Biochemist: The target is the probable cyclic pyranopterin monophosphate synthase of Pyrococcus horikoshii: MVGGLTHVDEKGVKMVEIGYKDVVFRKAVAKGRIKLKPETVKLIKEGKIEKGNVLATAQIAGILAVKRTPELIPLCHPIPITGVDITFDFGEDYIEVTCEVRAYYKTGVEMEALTGVTVALLAIWDMVKAVEKDEKGQYPYTRIENVHVVEKVKTHNSQ

The starting nanobody, numbered sequentially along its chain, is: QVQLVESGGALVQPGGSLRLSCAASGFYIIGAIMRWYRQAPGKEREWVATIKGFNGETAYEDSVKGRFTISRDDARNTVYLQMNSLKPEDTAVYYCAKATGSSPRDSSVTSWGQGTQVTVSS

Structure prediction before any mutation:
């Protein structure tokens, strides 16, 4: 490693070798928010968005994105994911998405959790864009913000 | 801001039935994963049941399968545990919980209620 970087050598960028590492329990939790008009949040809670069930669509989109993370983030190893959970919390003018990813493997799953959150947020945006647009077709209010890792766990089982 | 308030705990005879309620405030249960746990005197808190907010998928600890039913009312923002065919072994403080995931072993609980006492005794 050069200065603590793991994806760099003298010839450029490379995928980090992990074959020597033990298979252990890995969990990551990520969060992010989509800022919406208060009226849009109310419509989502009431199930009144014309395109259909916003939260179910966002959940499915995020789960699929978790599984496709190495296709999107080139240096991530393909990881056999054992569990994905996506949940939602509502504020007056935002929805917060939480994605928990679990696996038994040689590397962490934080990139998978971040990908799940991000794509779930994009799915919410797409489902509600008709009611978020202003008269000129712009999105003056709608923002995705605060996407981050909340928790990362690595647990060695003595068995 | 997140609060979970359990109610409905009582003294019941073996074979009886009881419905526990968990009123949630500060968040909406429709988007959450909710669970019941219980803790008998001198024992560790153990998972009883889970309900997922969207598809309504449920899961149960083996000793309560077929006797307990977890459900919810999104309009009232309330989770229920219907307990039938109660046994003395079901005596415990019952807790409602909000969780980050569906794995009772591996997922985190972010909020707990204060608990409600269920006693099954003649």
């Amino acid at each position: 490693m050069v200065g603590g970087l793991t994806h760099v050598d003298e010839k450029g960028v490379k995928m980090v070798e992990i074959g020597y590492k033990d298979v252990v329990f890995r969990k990551a939790v990520a969060k992010g928010r989509i800022k919406l008009k208060p009226e849009t949040v109310k419509l989502i809670k009431e199930g009144k968005i014309e395109k259909g069930n916003v939260l179910a669509t966002a959940q499915i989109a995020g789960i699929l994105a978790v599984k496709r993370t190495p296709e999107l983030i080139p240096l991530c190893h393909p990881i056999p994911i054992t569990g994905v959970d996506i949940t939602f919390d509502f504020g007056e003018d935002y929805i917060e998405v939480t994605c928990e990813v679990r696996a038994y493997y040689k590397t962490g799953v934080e990139m998978e959790a971040l990908t799940g959150v991000t794509v779930a947020l994009l799915a919410i945006w797409d489902m509600v864009k008709a009611v978020e647009k202003d008269e000129k077709g712009q999105y003056p209010y709608t923002r995705i913000e605060n996407v981050h890792v909340v928790e990362k766990v690595k647990t060695h089982n003595s068995q | 801001q997140v609060q979970l308030v359990e109610s409905g705990g009582a003294l019941v005879q073996p074979g009886g039935s009881l419905r526990l309620s968990c009123a949630a405030s500060g968040f909406y249960i429709i988007g959450a994963i909710m669970r019941w746990y219980r803790q008998a005197p001198g024992k560790e808190r153990e998972w009883v049941a889970t309900i997922k907010g969207f598809n309504g998928e449920t899961a149960y600890e083996d000793s309560v399968k077929g006797r307990f039913t977890i459900s919810r009312d999104d309009a009232r923002n309330t989770v229920y545990l219907q307990m039938n065919s109660l046994k003395p072994e079901d005596t415990a403080v019952y807790y409602c919980a909000k969780a980050t995931g569906s794995s009772p072993r591996d997922s985190s609980v972010t909020s707990w209620g204060q608990g409600t006492q269920v006693t099954v005794s003649s």

Structural biologist: All the structures here are generated by a model, and the effects on binding are predicted from them rather than measured.

Biochemist: Binder A32, in CDR1, only grazes target T87 and F88. Does A32→P help or hurt?

Structural biologist: It is predicted to hurt, so alanine stays. Proline grazes the same pair, but contacts shift elsewhere, and neighboring binder I33 leaves target D85. The rigid ring may distort the loop.

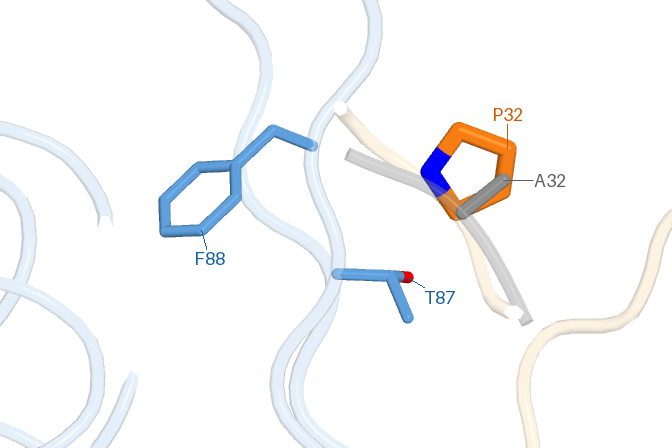
A32→P beside target T87 and F88, with the old side chain gray, the new one orange and target residues blue. The close-ups each come from a single predicted structure, whose polar contacts are dashed; some don't hold up in repeat predictions, and the text doesn't count them.

Biochemist: Binder Y28, in CDR1, hydrogen-bonds to target K45 and rests against K45 and F90. Is Y28→D likely to reinforce the interaction?

Structural biologist: Yes, the model favors it, and this mutant becomes the incumbent. Aspartate still touches target F90 and forms a salt bridge with K45, a charge pairing that probably explains the gain.

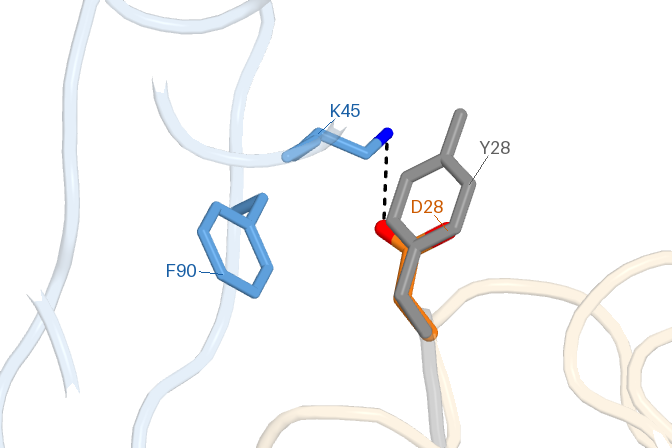
Y28→D with target K45 and F90.

Biochemist: In CDR3, binder R105 touches target Q159, while binder D106 lies against target F25 and makes a backbone hydrogen bond to K27. Where does R105→S with D106→E land relative to the incumbent?

Structural biologist: On par in the prediction, so neither is kept. Both new residues lack steady contacts, but binder S107 picks up a backbone bond to target K27, which may compensate.

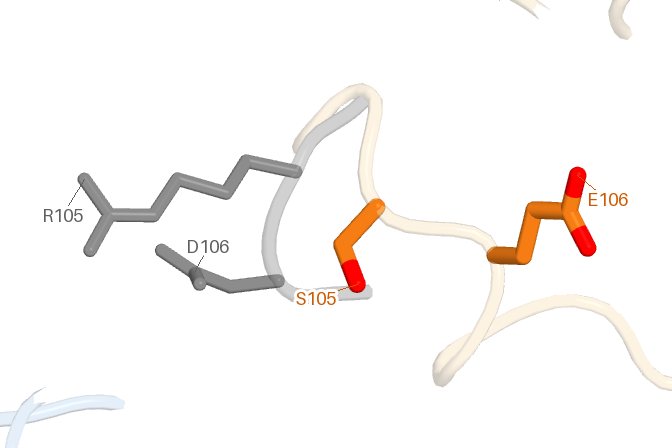
R105→S and D106→E, with the old binder laid onto the new pose.

Biochemist: Binder D28 pairs with target K45, and binder D106 meets target F25 and K27. Should I expect D28→W with D106→I to boost binding?

Structural biologist: No, expect a steep decline. The model cannot place this mutant reliably. Losing the salt bridge may contribute, but the two changes cannot be separated.

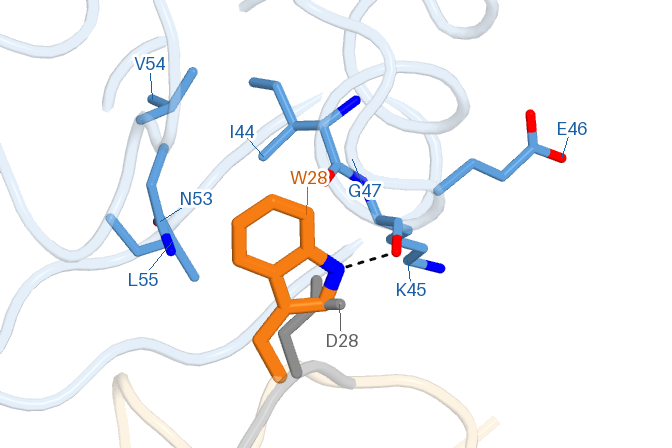
D28→W near target K45, N53 and L55, with the old binder superimposed on the new pose.

Biochemist: Binder S102, in CDR3, hydrogen-bonds to target D85 through both backbone and side chain. Should S102→K leave binding intact, or alter it?

Structural biologist: Predicted binding stays intact, and serine remains. Lysine keeps the backbone bond and leans on target D85 without forming a salt bridge, suggesting that the hydroxyl is dispensable.

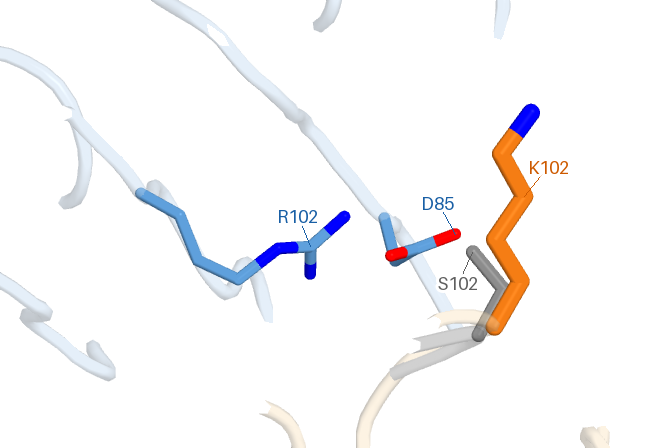
S102→K with target D85 and R102.

Biochemist: Binder F27, in CDR1, brushes target D89, and binder T100, in CDR3, hydrogen-bonds to target E100. Does F27→R with T100→H help or hurt?

Structural biologist: Neither, as computed, so the incumbent stands. Arginine hydrogen-bonds to target Y94, while histidine keeps the bond to target E100 and reaches V29 and T98. Losses elsewhere, including binder D28's contact with target F90, may offset these additions.

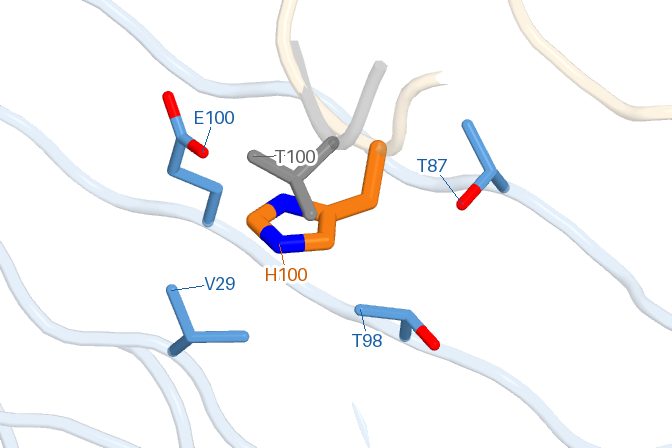
T100→H with target V29, T87, T98 and E100.

Biochemist: Binder S108, in CDR3, hydrogen-bonds to target K27 and E151. Is S108→G likely to reinforce the interaction?

Structural biologist: No, the model leaves it about as it is, and serine stays. Glycine loses both bonds and merely skims target K27 and E100. Those bonds may be worth little because water can replace them.

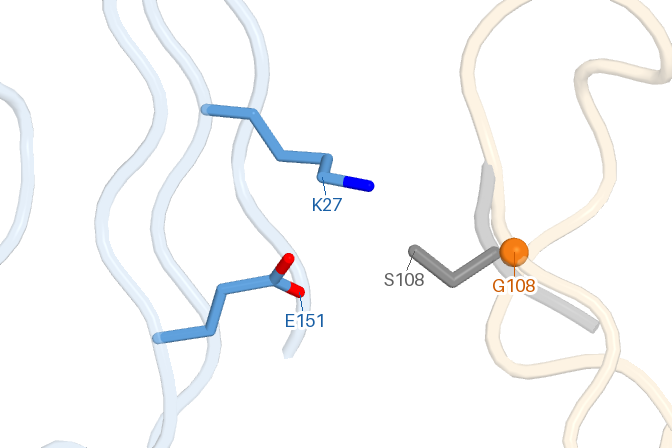
S108→G with target K27 and E151.

Biochemist: Binder T100 still has its hydrogen bond to target E100. Where does T100→H alone land?

Structural biologist: Slightly above the incumbent in predicted binding, so it takes over. Histidine preserves that bond and lays its ring against target V29 and T98, on the strands. The added packing plausibly helps, though other CDR3 contacts also rearrange.

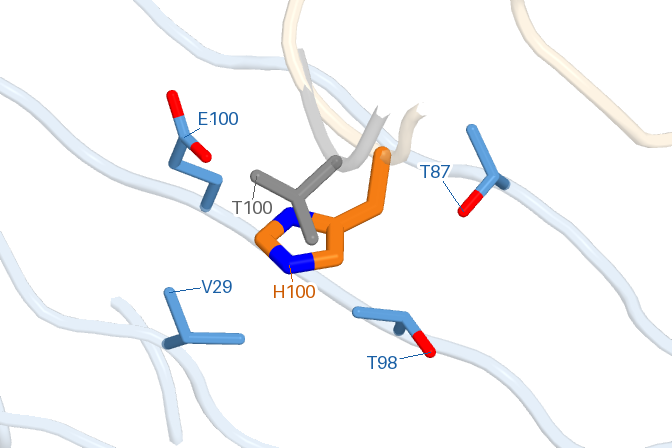
T100→H beside target V29, T87, T98 and E100.

Biochemist: Binder I30, in CDR1, sits against target F90. Should I expect I30→L to boost binding?

Structural biologist: No, expect no real difference, so isoleucine stays. Leucine touches target K45 and L55 as well as F90, but binder D106 loses a salt bridge with target K27, perhaps cancelling any benefit.

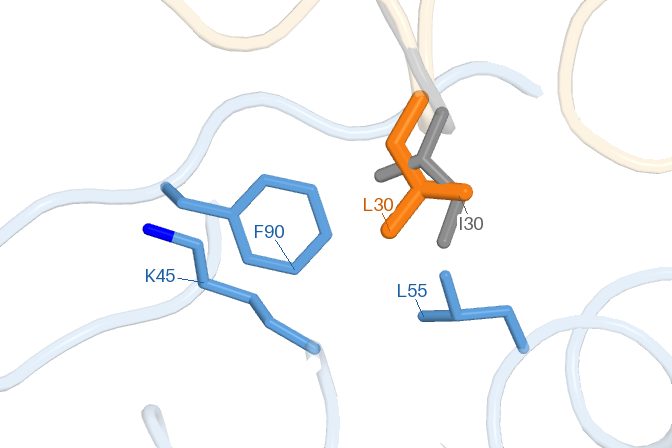
I30→L with target K45, L55 and F90.

Biochemist: Binder D28 bridges to target K45 and touches F90. Should the reversal D28→Y leave binding intact, or alter it?

Structural biologist: It alters predicted binding much for the worse. Tyrosine contacts both residues but offers target K45 a hydrogen bond in place of the salt bridge. Binder D106 also leaves target F25 and K27, so the cost may extend beyond the lost charge.

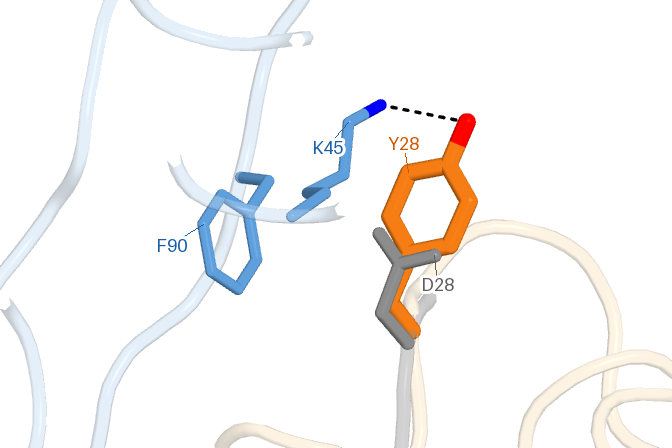
D28→Y with target K45 and F90.

Biochemist: Binder G53, in CDR2, has no steady contact, and binder D28 still pairs with target K45. Does D28→Y together with G53→L help or hurt?

Structural biologist: It is predicted to help, and both changes enter the incumbent. Tyrosine makes the same contacts as in the previous mutant, while leucine settles against target T87 and F88. Since tyrosine alone does badly, the credit goes to leucine, which probably buries strand surface that glycine leaves uncovered.

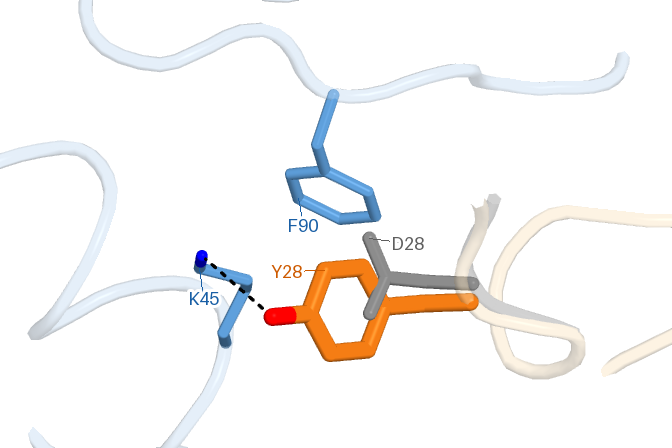
D28→Y beside target K45 and F90.

Biochemist: Binder D106 now rests against target F25 and K27. Is D106→P likely to reinforce the interaction?

Structural biologist: No, expect it to be badly undermined. No trustworthy pose emerges, so contacts cannot explain why. Proline restricts the backbone and lacks an amide hydrogen, which might disrupt the shape of CDR3.

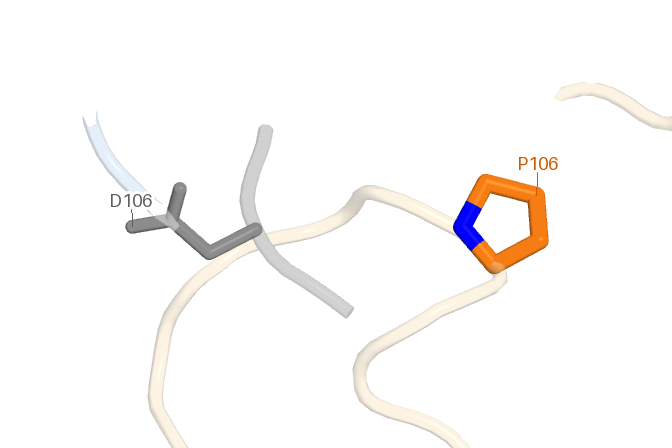
D106→P, with the old binder overlaid on the new pose.

Biochemist: Binder H100 covers target V29 and T98 and hydrogen-bonds to target E100. Where does H100→R land?

Structural biologist: Level with the incumbent in the model, so histidine stays. Arginine lies against target V29 and E100 and forms a salt bridge with E151, apparently an even trade.

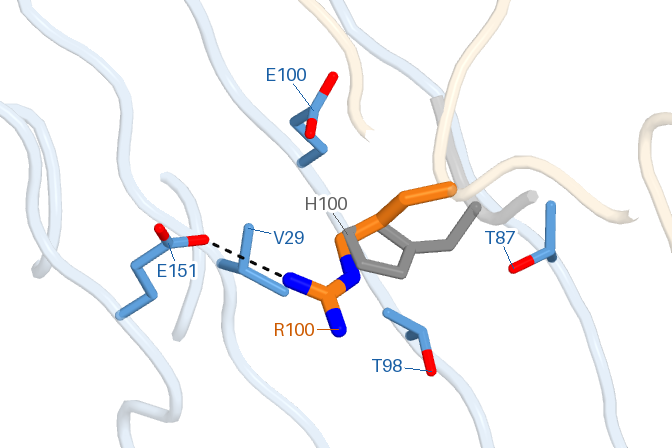
H100→R with target V29, T87, T98, E100 and E151.

Biochemist: Binder G101, in CDR3, scarcely reaches target D85 and E100. Should I expect G101→R to boost binding?

Structural biologist: No, expect a large decline. Arginine gains a salt bridge with target E100 but comes close to the target's positive K27 and R102, and binder H100 loses its hold on target V29 and E100. Repulsion and crowding probably outweigh the new pairing.

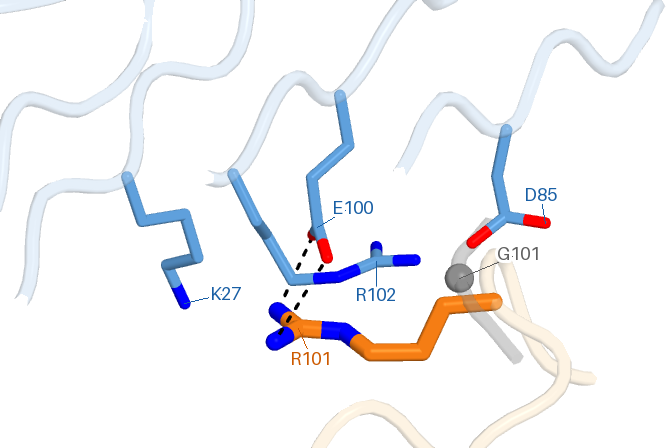
G101→R with target K27, D85, E100 and R102.

Biochemist: Returning to binder H100, against target V29, T98 and E100, should H100→S leave binding intact, or alter it?

Structural biologist: Modelled binding stays intact, and the incumbent holds. Serine gives up the packing but still hydrogen-bonds to target E100. Binder S107 gains bonds to target E100 and R102, which may make up the difference.

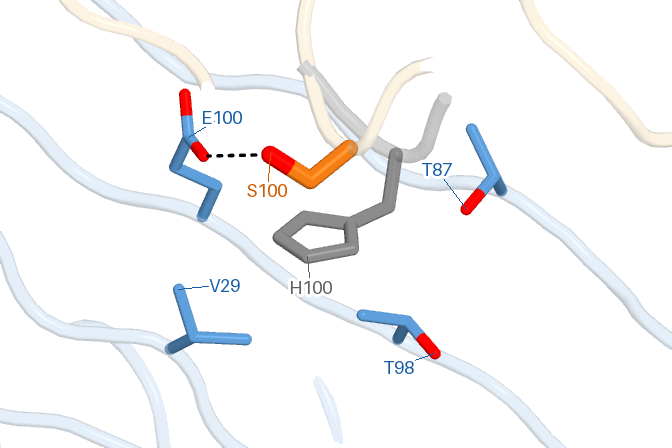
H100→S with target V29, T87, T98 and E100.

Biochemist: Binder K52, in CDR2, forms a salt bridge with target D85. Does K52→R help or hurt?

Structural biologist: It hurts slightly in the prediction. The bridge survives, but binder S103 and D106 lose their packing against the target. The bulkier charged group may nudge CDR3 aside.

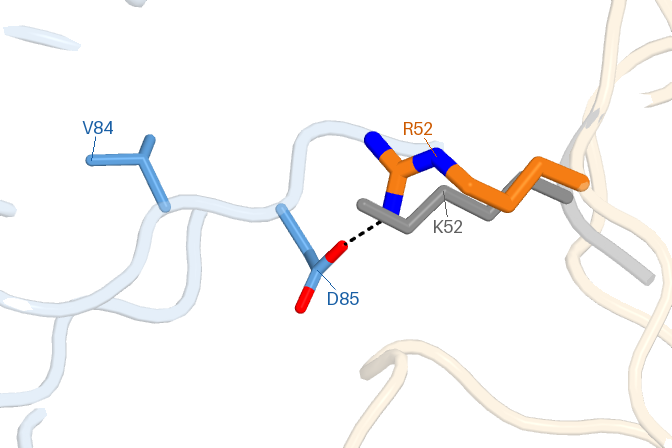
K52→R with target V84 and D85.

Biochemist: Binder H100 meets target V29, T98 and E100, and binder D106 meets target F25 and K27. Is H100→K with D106→E likely to reinforce the interaction?

Structural biologist: No, it is predicted to be severely undermined, with no dependable pose to interpret. D106→E is tolerated alongside R105→S in an earlier background, but that is not enough to blame the lysine.

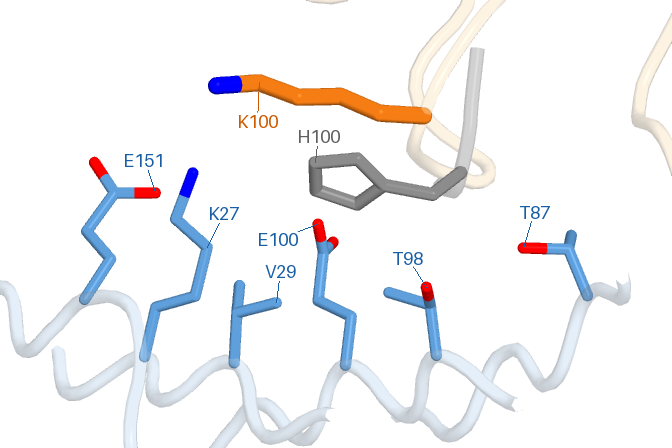
H100→K near target K27, V29, T98 and E100, with the old binder laid onto the new pose.

Biochemist: Which design comes out best overall?

Structural biologist: The one carrying G53→L and T100→H, with binder position 28 back at tyrosine. Its predicted binding is far better than the starting design's, and its interface is modelled with confidence: QVQLVESGGALVQPGGSLRLSCAASGFYIIGAIMRWYRQAPGKEREWVATIKLFNGETAYEDSVKGRFTISRDDARNTVYLQMNSLKPEDTAVYYCAKAHGSSPRDSSVTSWGQGTQVTVSS

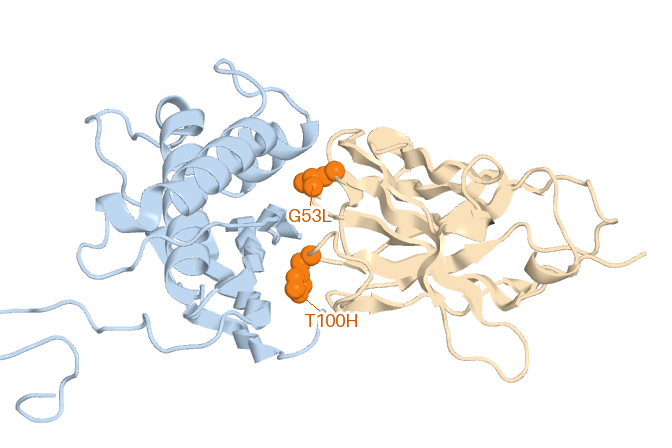
The whole final complex, with the target pale blue, the binder pale orange and side chains that differ from the start as orange spheres.

Biochemist: So what does this target want from a binder?

Structural biologist: The predictions favor covering its strands, most clearly with a hydrophobic leucine at binder position 53 against target T87 and F88. Around it, binder G31 pairs backbone to backbone with target F88, and binder K52 and K98 form salt bridges with target D85 and D89. Binder I30 and I33 add nonpolar packing, and binder F54 rests on the target helix at L55, A56 and Q59.

Binder position 100 suits a polar side chain that reaches target E100, with histidine slightly ahead of threonine and about level with arginine or serine. At binder position 28, aspartate facing target K45 beats tyrosine when binder position 53 is glycine; its combination with the leucine is untested.

The predictions disfavor proline at binder positions 32 and 106, arginine at 101 beside the target's positive charges and, mildly, arginine at 52. Extra contacts alone often bring no predicted gain, so judge each by what it displaces elsewhere.